# Side-chain swaps in a nanobody against a BrnT family toxin

The target is a BrnT family toxin from Candidatus Gottesmanbacteria.

Target sequence: MSKSPDFNRLQRFDWDVSNINKNKEKHKVEHQECEEIFTNKPLVFIEDKQHSQTENRWGALGKTNKGRLLVIYFTIRTDKIRVISARDQGKKDRLAYKLAENLSKKQSKERGDKSK

Starting nanobody, numbered sequentially along the chain: EVQLVESGGGLVQAGDSLRLSCTASGRTLSRYAAAWFRQAPGKEREFVSVILASSGVTDYADSVRGRFSISADSAKNTVYLQMNSLKPEDTAVYYCAVAPPDVSVFAFLYDDGAHWGQGTQVTVSS

Structure prediction before any mutation:
Amino acid sequence: MSKSPDFNRLQRFDWDVSNINKNKEKHKVEHQECEEIFTNKPLVFIEDKQHSQTENRWGALGKTNKGRLLVIYFTIRTDKIRVISARDQGKKDRLAYKLAENLSKKQSKERGDKSK
Amino acid sequence: EVQLVESGGGLVQAGDSLRLSCTASGRTLSRYAAAWFRQAPGKEREFVSVILASSGVTDYADSVRGRFSISADSAKNTVYLQMNSLKPEDTAVYYCAVAPPDVSVFAFLYDDGAHWGQGTQVTVSS
Repeated sequence: MSKSPDFNRLQRFDWDVSNINKNKEKHKVEHQECEEIFTNKPLVFIEDKQHSQTENRWGALGKTNKGRLLVIYFTIRTDKIRVISARDQGKKDRLAYKLAENLSKKQSKERGDKSK
Repeated sequence: EVQLVESGGGLVQAGDSLRLSCTASGRTLSRYAAAWFRQAPGKEREFVSVILASSGVTDYADSVRGRFSISADSAKNTVYLQMNSLKPEDTAVYYCAVAPPDVSVFAFLYDDGAHWGQGTQVTVSS
């Protein structure tokens, strides 16, 4: 079972010269856009099977403040989020994210109706 | 260990209905998300429908919305797919899958923690 980080404790980012502009240059994703997905809902964690053998690396699906759908691969260093790769969601990612949004909205409505 | 047995497939004519069943053993489906996927020859496996067994919340692929209905019977530990108004393009092997509720239902899409049945063939002739 895949483990997800505890984001209640991880609100800071680890940017330096090696990663802050990398995804802007490669995928036209600004570092601010990377930060935004961690505050918007839903935020969906996925396993980074390509790289999890050599480091604690996670994937996340999210959206920016303007609604751009991103997939971000990251690691945790000293309780900070270190973004490694960020790009637009592919077809499989968009399906997963759409399902998460739809199911989350329906569950929230059901609980809200009962708690009135 | 979860074992899944699908049934209900077969050969039908366009416009017909079929009901697929997926019965789980080893674990109780009431604590799981369950899904149907399908794979036509030469195509990638595609999402059909999902149900969150604990809340009854469902979702569907656009290609089947309004024609297919997913449901669960916790007492029988079984998930159903009612397929109405079948079309030749619905021809595929249909797979049932389950994943734990504390893992995103998206385990199905990334093959991370999902358990899969062996599939049942549905063939819709024109």

All structures and binding changes here are computational predictions, not observations.

## CDR2 and CDR3 along the target's helical face

Once step 1 puts serine in place of both Thr58 and Tyr110 of the binder, the predicted interaction weakens. Ser58 keeps the backbone hydrogen bond to target Lys106, but Ser110 loses the tyrosine's packing against target Lys92 and Ala96 and its hydrogen bond to Asp93. That loss is the likelier cause.

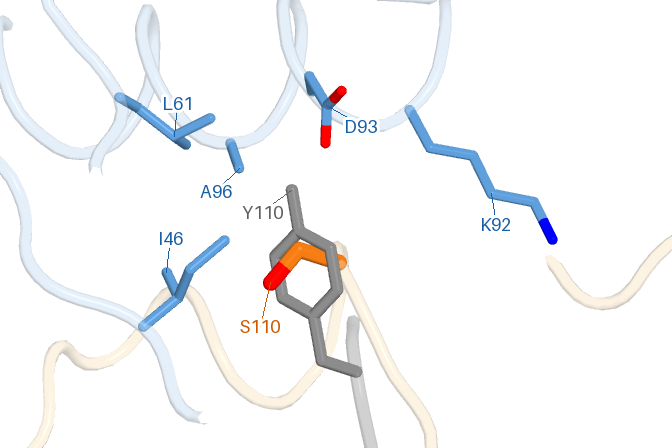
Serine in place of Tyr110 near target Lys92, Asp93 and Ala96, with the old side chain gray, the new orange and target residues blue. In every panel, a dashed line is a polar contact in that particular model; the text counts only contacts that most of the models share.

Step 2, aspartate in place of Leu109, brings a steep decline in predicted affinity from the incumbent, the best design so far. Leucine rests on target Leu95 and Ala96, whereas the variant cannot be placed reliably. Burying a charge on this nonpolar patch is probably costly.

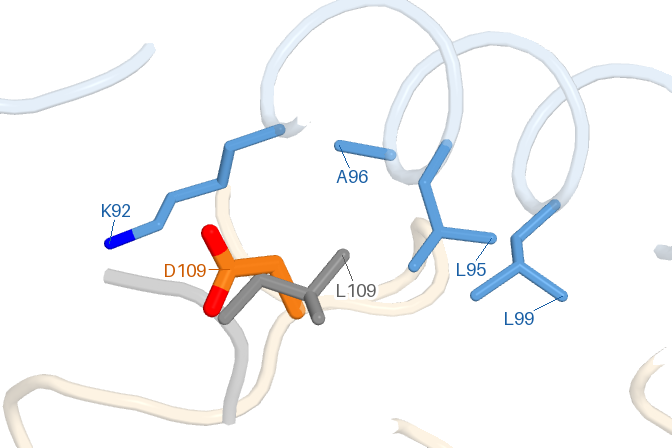
Aspartate in place of Leu109, overlaid on the earlier pose near target Leu95 and Ala96.

Step 3 puts proline in place of Leu52, isoleucine in place of Thr58, asparagine in place of Asp59 and tryptophan in place of Ser104, lowering predicted affinity far below the incumbent's. No dependable pose emerges. Leu52's packing on target Leu103 and Gln107 and Asp59's salt bridge to target Lys106 are plausible casualties.

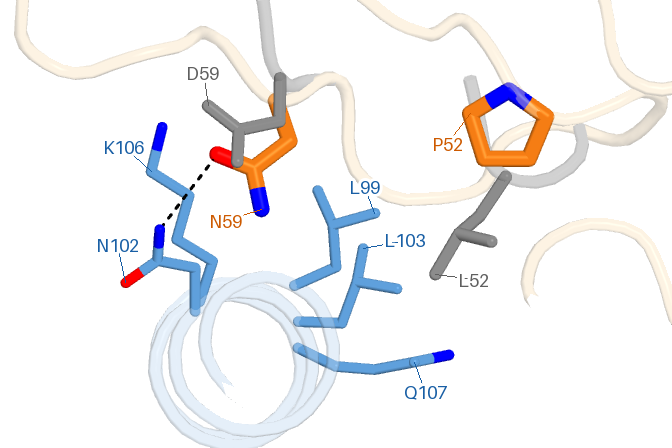
Asparagine in place of Asp59 and proline in place of Leu52, near target Leu103 and Lys106.

Under step 4, arginine in place of Val103 and phenylalanine in place of Leu109, predicted affinity goes up. Arg103 gives up valine's contact with target Met1, while Phe109 keeps target Leu95 and Ala96 and adds Lys92 and Leu99. The broader ring probably explains the gain, and both swaps carry forward.

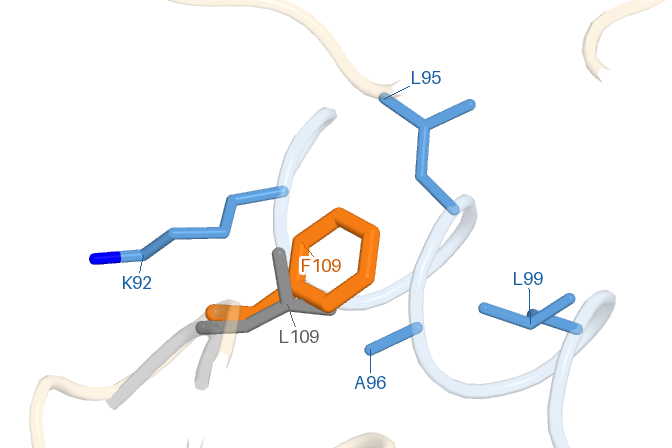
Phenylalanine in place of Leu109, near target Lys92, Leu95, Ala96 and Leu99.

Step 5, serine in place of Phe109 and phenylalanine in place of Tyr110, badly hurts predicted binding. The variant has no trustworthy placement. It lacks both the ring covering the target helix and the hydroxyl suited to bonding with target Asp93.

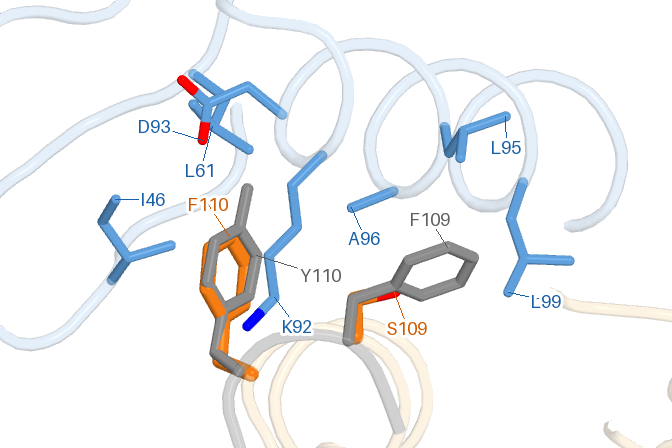
Serine in place of Phe109 and phenylalanine in place of Tyr110, near target Asp93 and Leu95.

Step 6 combines glutamine in place of Leu52, isoleucine in place of both Arg103 and Val105, and tyrosine in place of Phe106, giving a worse predicted binder. Gln52 only grazes target Leu103 and Gln107, and Ile105 loses target Ala100. Tyr106 trades target Val44, Ala96 and Ala100 for Glu47, bonding to its backbone. The lost nonpolar packing may outweigh that bond.

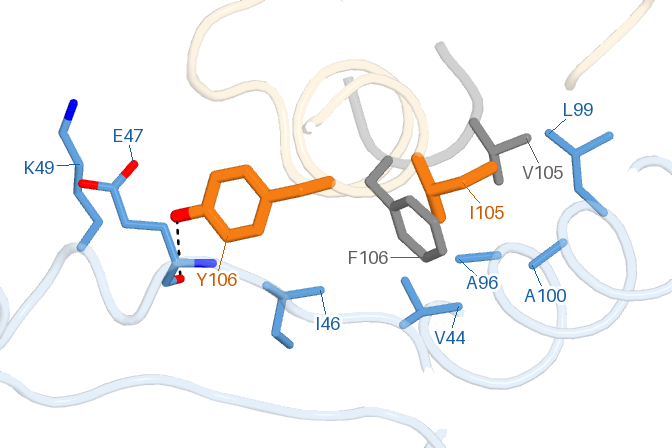
Tyrosine in place of Phe106 and isoleucine in place of Val105, near target Glu47 and Ala100.

## CDR2 around target Lys106

Once step 7 introduces phenylalanine in place of Leu52 and proline in place of Thr58, the modelled interaction weakens sharply. Phe52 keeps target Leu103 but loses Gln107, and the backbone hydrogen bond from position 58 to target Lys106 disappears. Proline, which restricts backbone geometry, may distort this segment.

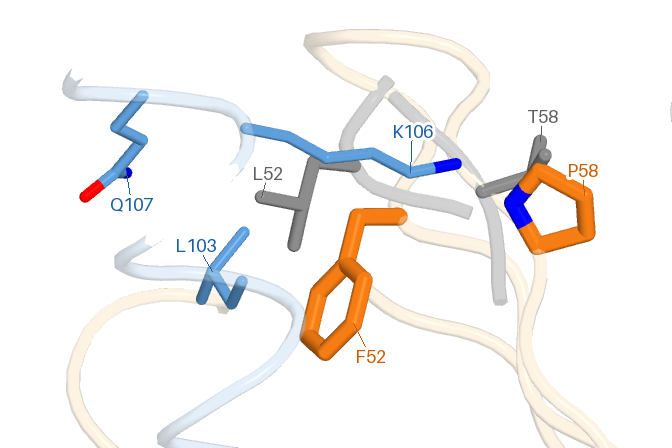
Phenylalanine in place of Leu52 and proline in place of Thr58, near target Leu103 and Lys106.

Step 8 tries valine in place of Ser55, leucine in place of Val57, proline in place of Thr58 and glycine in place of Asp59, and predicted affinity declines steeply. The pose is uncertain, but glycine cannot supply aspartate's hydrogen bond to target Asn102 or salt bridge to Lys106, and proline may again contribute.

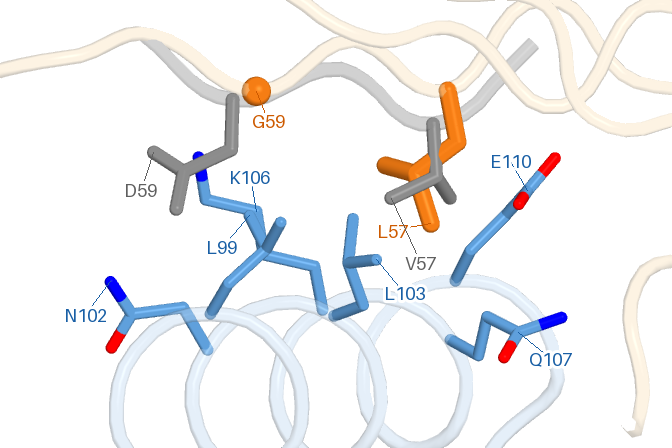
Leucine in place of Val57 and glycine in place of Asp59, overlaid on the earlier pose near target Asn102 and Lys106.

## The nonpolar patch and its CDR2 border

Step 9 puts leucine in place of Val50, tryptophan in place of Leu52, valine in place of Phe106 and glutamine in place of Phe109, greatly lowering computed affinity. All four original residues pack against the target, and the variant finds no reliable pose. Polar glutamine facing target Leu95 and Leu99 is one suspect.

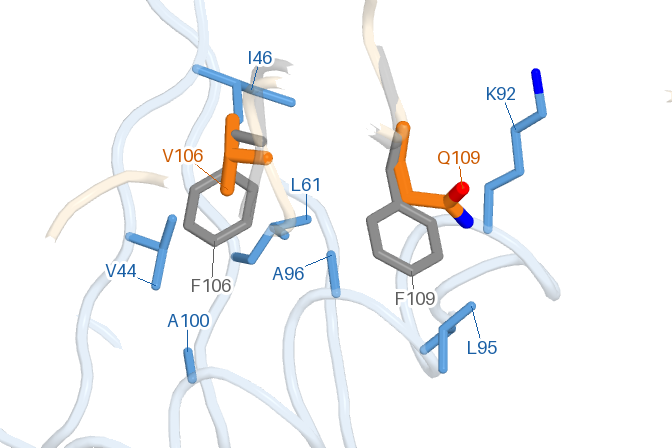
Glutamine in place of Phe109 and valine in place of Phe106, near target Val44, Leu95 and Ala96.

Under step 10, tyrosine in place of Phe109, predicted affinity holds about steady. The ring still covers target Lys92, Leu95 and Ala96, though not Leu99, suggesting that the added hydroxyl is tolerated. The incumbent keeps phenylalanine.

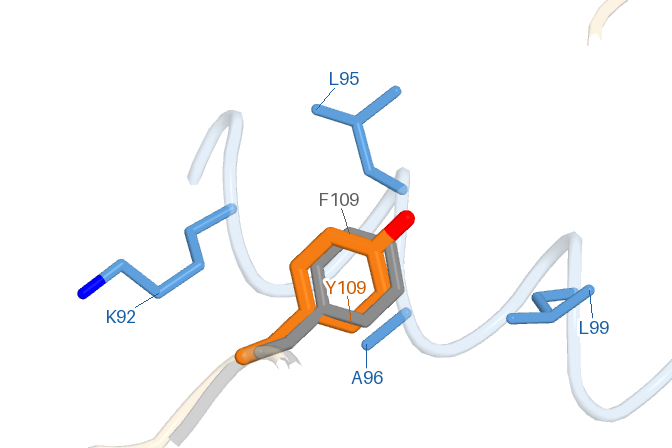
Tyrosine in place of Phe109, near target Leu95, Ala96 and Leu99.

Step 11, with serine in place of Asp59, leucine in place of Val105, histidine in place of Phe106 and threonine in place of Phe109, severely hurts predicted binding. No convincing pose results. Removing the charge facing target Lys106 and the ring over target Leu95 may undermine both loops together.

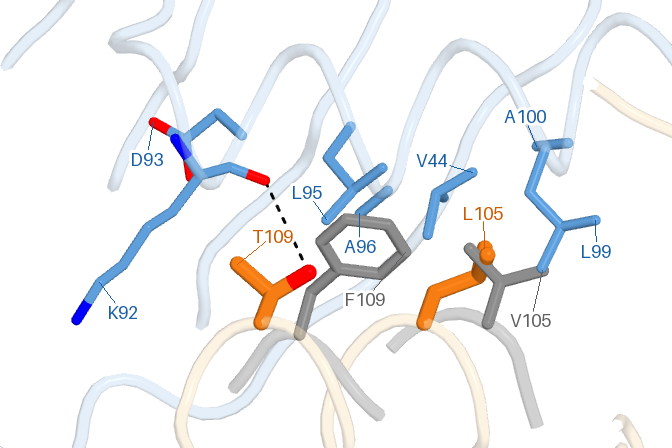
Leucine in place of Val105 and threonine in place of Phe109, near target Leu95, Ala96 and Leu99.

Step 12 combines tyrosine in place of Ser55, glutamate in place of Asp59, valine in place of Arg103 and phenylalanine in place of Val105, giving a far worse predicted binder. Glu59 keeps the polar links to target Asn102 and Lys106 but leaves Leu99. Phe105 loses target Ala96 and Ala100 while gaining Leu103. The larger side chains may fit less snugly, though none is tested alone.

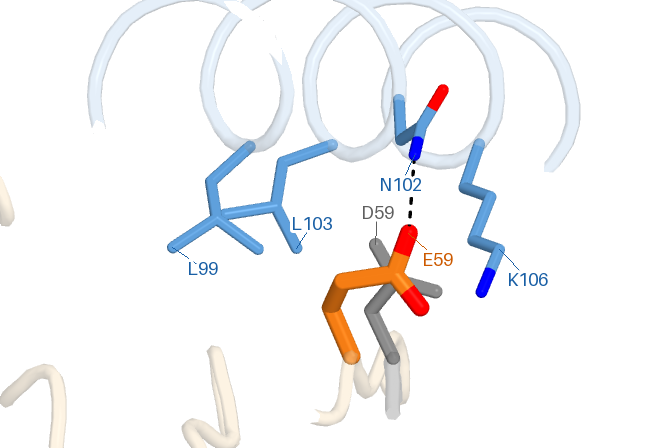
Glutamate in place of Asp59, near target Asn102 and Lys106.

Once step 13 introduces alanine in place of Phe106, the predicted interaction strengthens. Phenylalanine packs against target Val44, Ile46, Ala96 and Ala100, whereas alanine merely brushes the first three. The contacts do not explain the gain, although relief of crowding is possible. Ala106 carries forward.

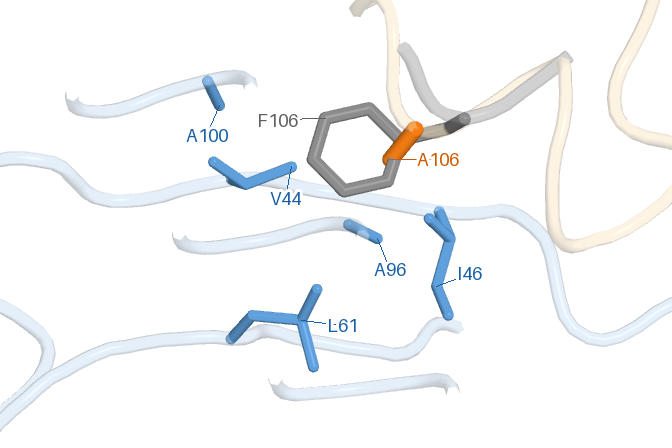
Alanine in place of Phe106, near target Val44, Ile46 and Ala96.

Step 14, isoleucine in place of Val57, brings no clear departure from the incumbent's predicted affinity. Isoleucine keeps target Lys106 and Gln107 and also reaches Glu110, a charged residue that may offer little to an extra methyl group. Val57 stays.

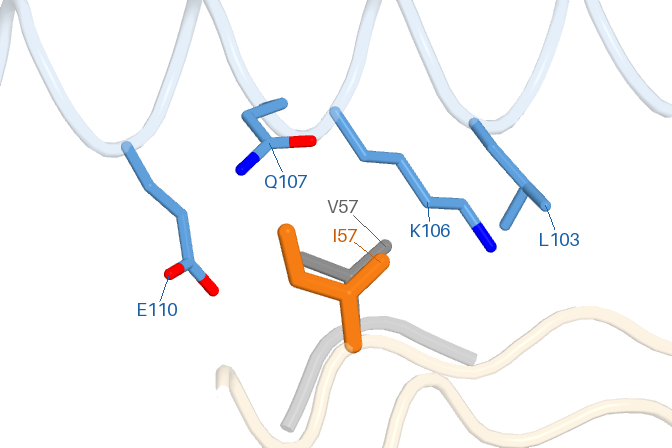
Isoleucine in place of Val57, near target Lys106, Gln107 and Glu110.

## The target's strand edge and neighboring helix

Step 15 puts tyrosine in place of Ala33, asparagine in place of Ser55, valine in place of Ala99 and glutamine in place of Gly113, raising predicted affinity above the incumbent's. Tyr33 gains packing on target Leu103. Where glycine only skims target Lys49, Gln113 lies against target Glu47 and hydrogen-bonds to its backbone. Asn55 makes marginal contact and Val99 none that lasts. Binder Arg103 also gains a salt bridge to target Glu47, and binder Asp112 a backbone hydrogen bond to target Lys49. All four swaps carry forward, with their contributions unresolved.

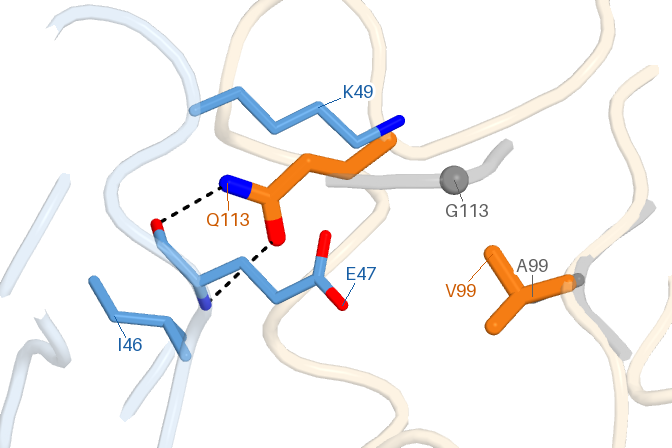
Glutamine in place of Gly113 and valine in place of Ala99, with target Glu47 and Lys49 and the old binder overlaid on the new pose.

Under step 16, leucine in place of Val50 and valine in place of Tyr110, predicted affinity goes down. Leu50 keeps target Leu99 and Leu103, but Val110 loses the hydrogen bond to target Asp93, and the new bonds from binder Arg103 and Asp112 vanish. Binder Asp111 gains a bond to the target's Glu47 backbone, apparently too little to compensate.

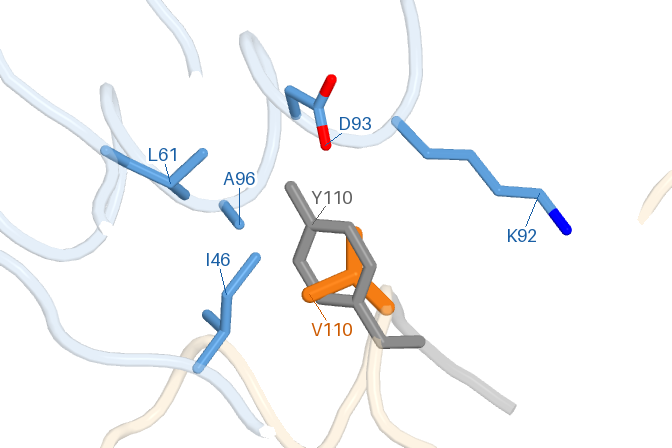
Valine in place of Tyr110, near target Ile46, Lys92 and Asp93.

Step 17, histidine in place of Asp59 and asparagine in place of Asp112, is roughly neutral for predicted binding. His59 hydrogen-bonds to target Asn102 and Lys106, and Asn112 keeps the backbone bond to target Lys49. Neither negative charge seems essential when such bonds survive. The incumbent stands.

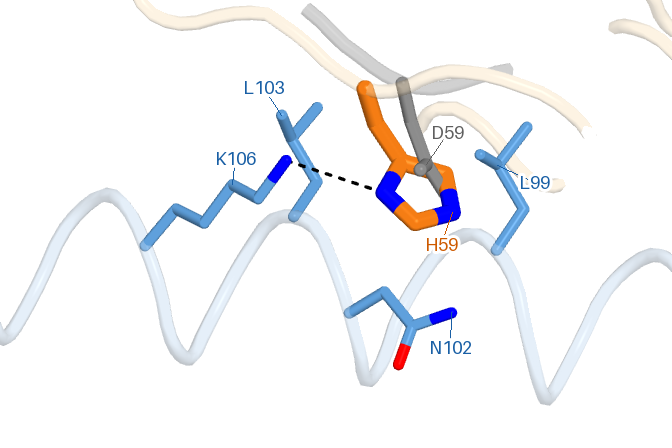
Histidine in place of Asp59, near target Asn102 and Lys106.

Step 18, glutamate in place of Asp112 and phenylalanine in place of Gln113, gives a worse predicted binder. The new residues still touch target Lys49 and Glu47, respectively, but both hydrogen bonds are lost. Packing alone appears to be a poor substitute here.

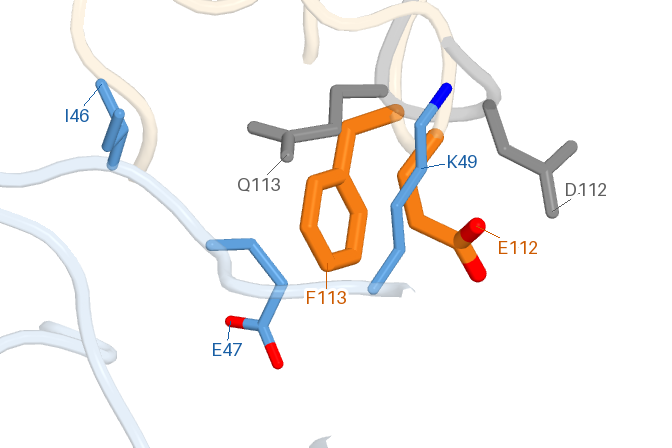
Glutamate in place of Asp112 and phenylalanine in place of Gln113, near target Glu47 and Lys49.

## The whole interface

The best design comes from step 15 and is predicted to bind far better than the start. Its new residues are Tyr33, Asn55, Val99, Arg103, Ala106, Phe109 and Gln113.

Final sequence: EVQLVESGGGLVQAGDSLRLSCTASGRTLSRYYAAWFRQAPGKEREFVSVILASNGVTDYADSVRGRFSISADSAKNTVYLQMNSLKPEDTAVYYCAVVPPDRSVAAFFYDDQAHWGQGTQVTVSS

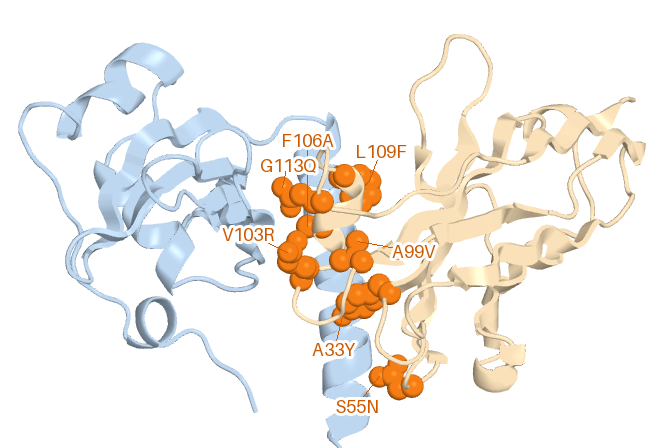
The final complex, with the target pale blue, the binder pale orange and changed side chains as orange spheres.

The predictions favor nonpolar cover for target Leu95, Ala96, Leu99 and Leu103. On the binder, that means phenylalanine or tyrosine at 109, supported by Phe47, Val50, Val105 and possibly Tyr33, with alanine preferred over phenylalanine at 106.

Around that patch they favor hydrogen bonds: binder Tyr110 to target Asp93, aspartate or histidine at 59 to target Asn102 and Lys106, and Gln113 to target Glu47, plus backbone bonds at binder positions 58 and 112.

They argue against aspartate at binder position 109. Less directly, because the swaps come in groups, they also disfavor nonaromatic polar residues at 109, proline at 58, and replacing Leu52 or Tyr110.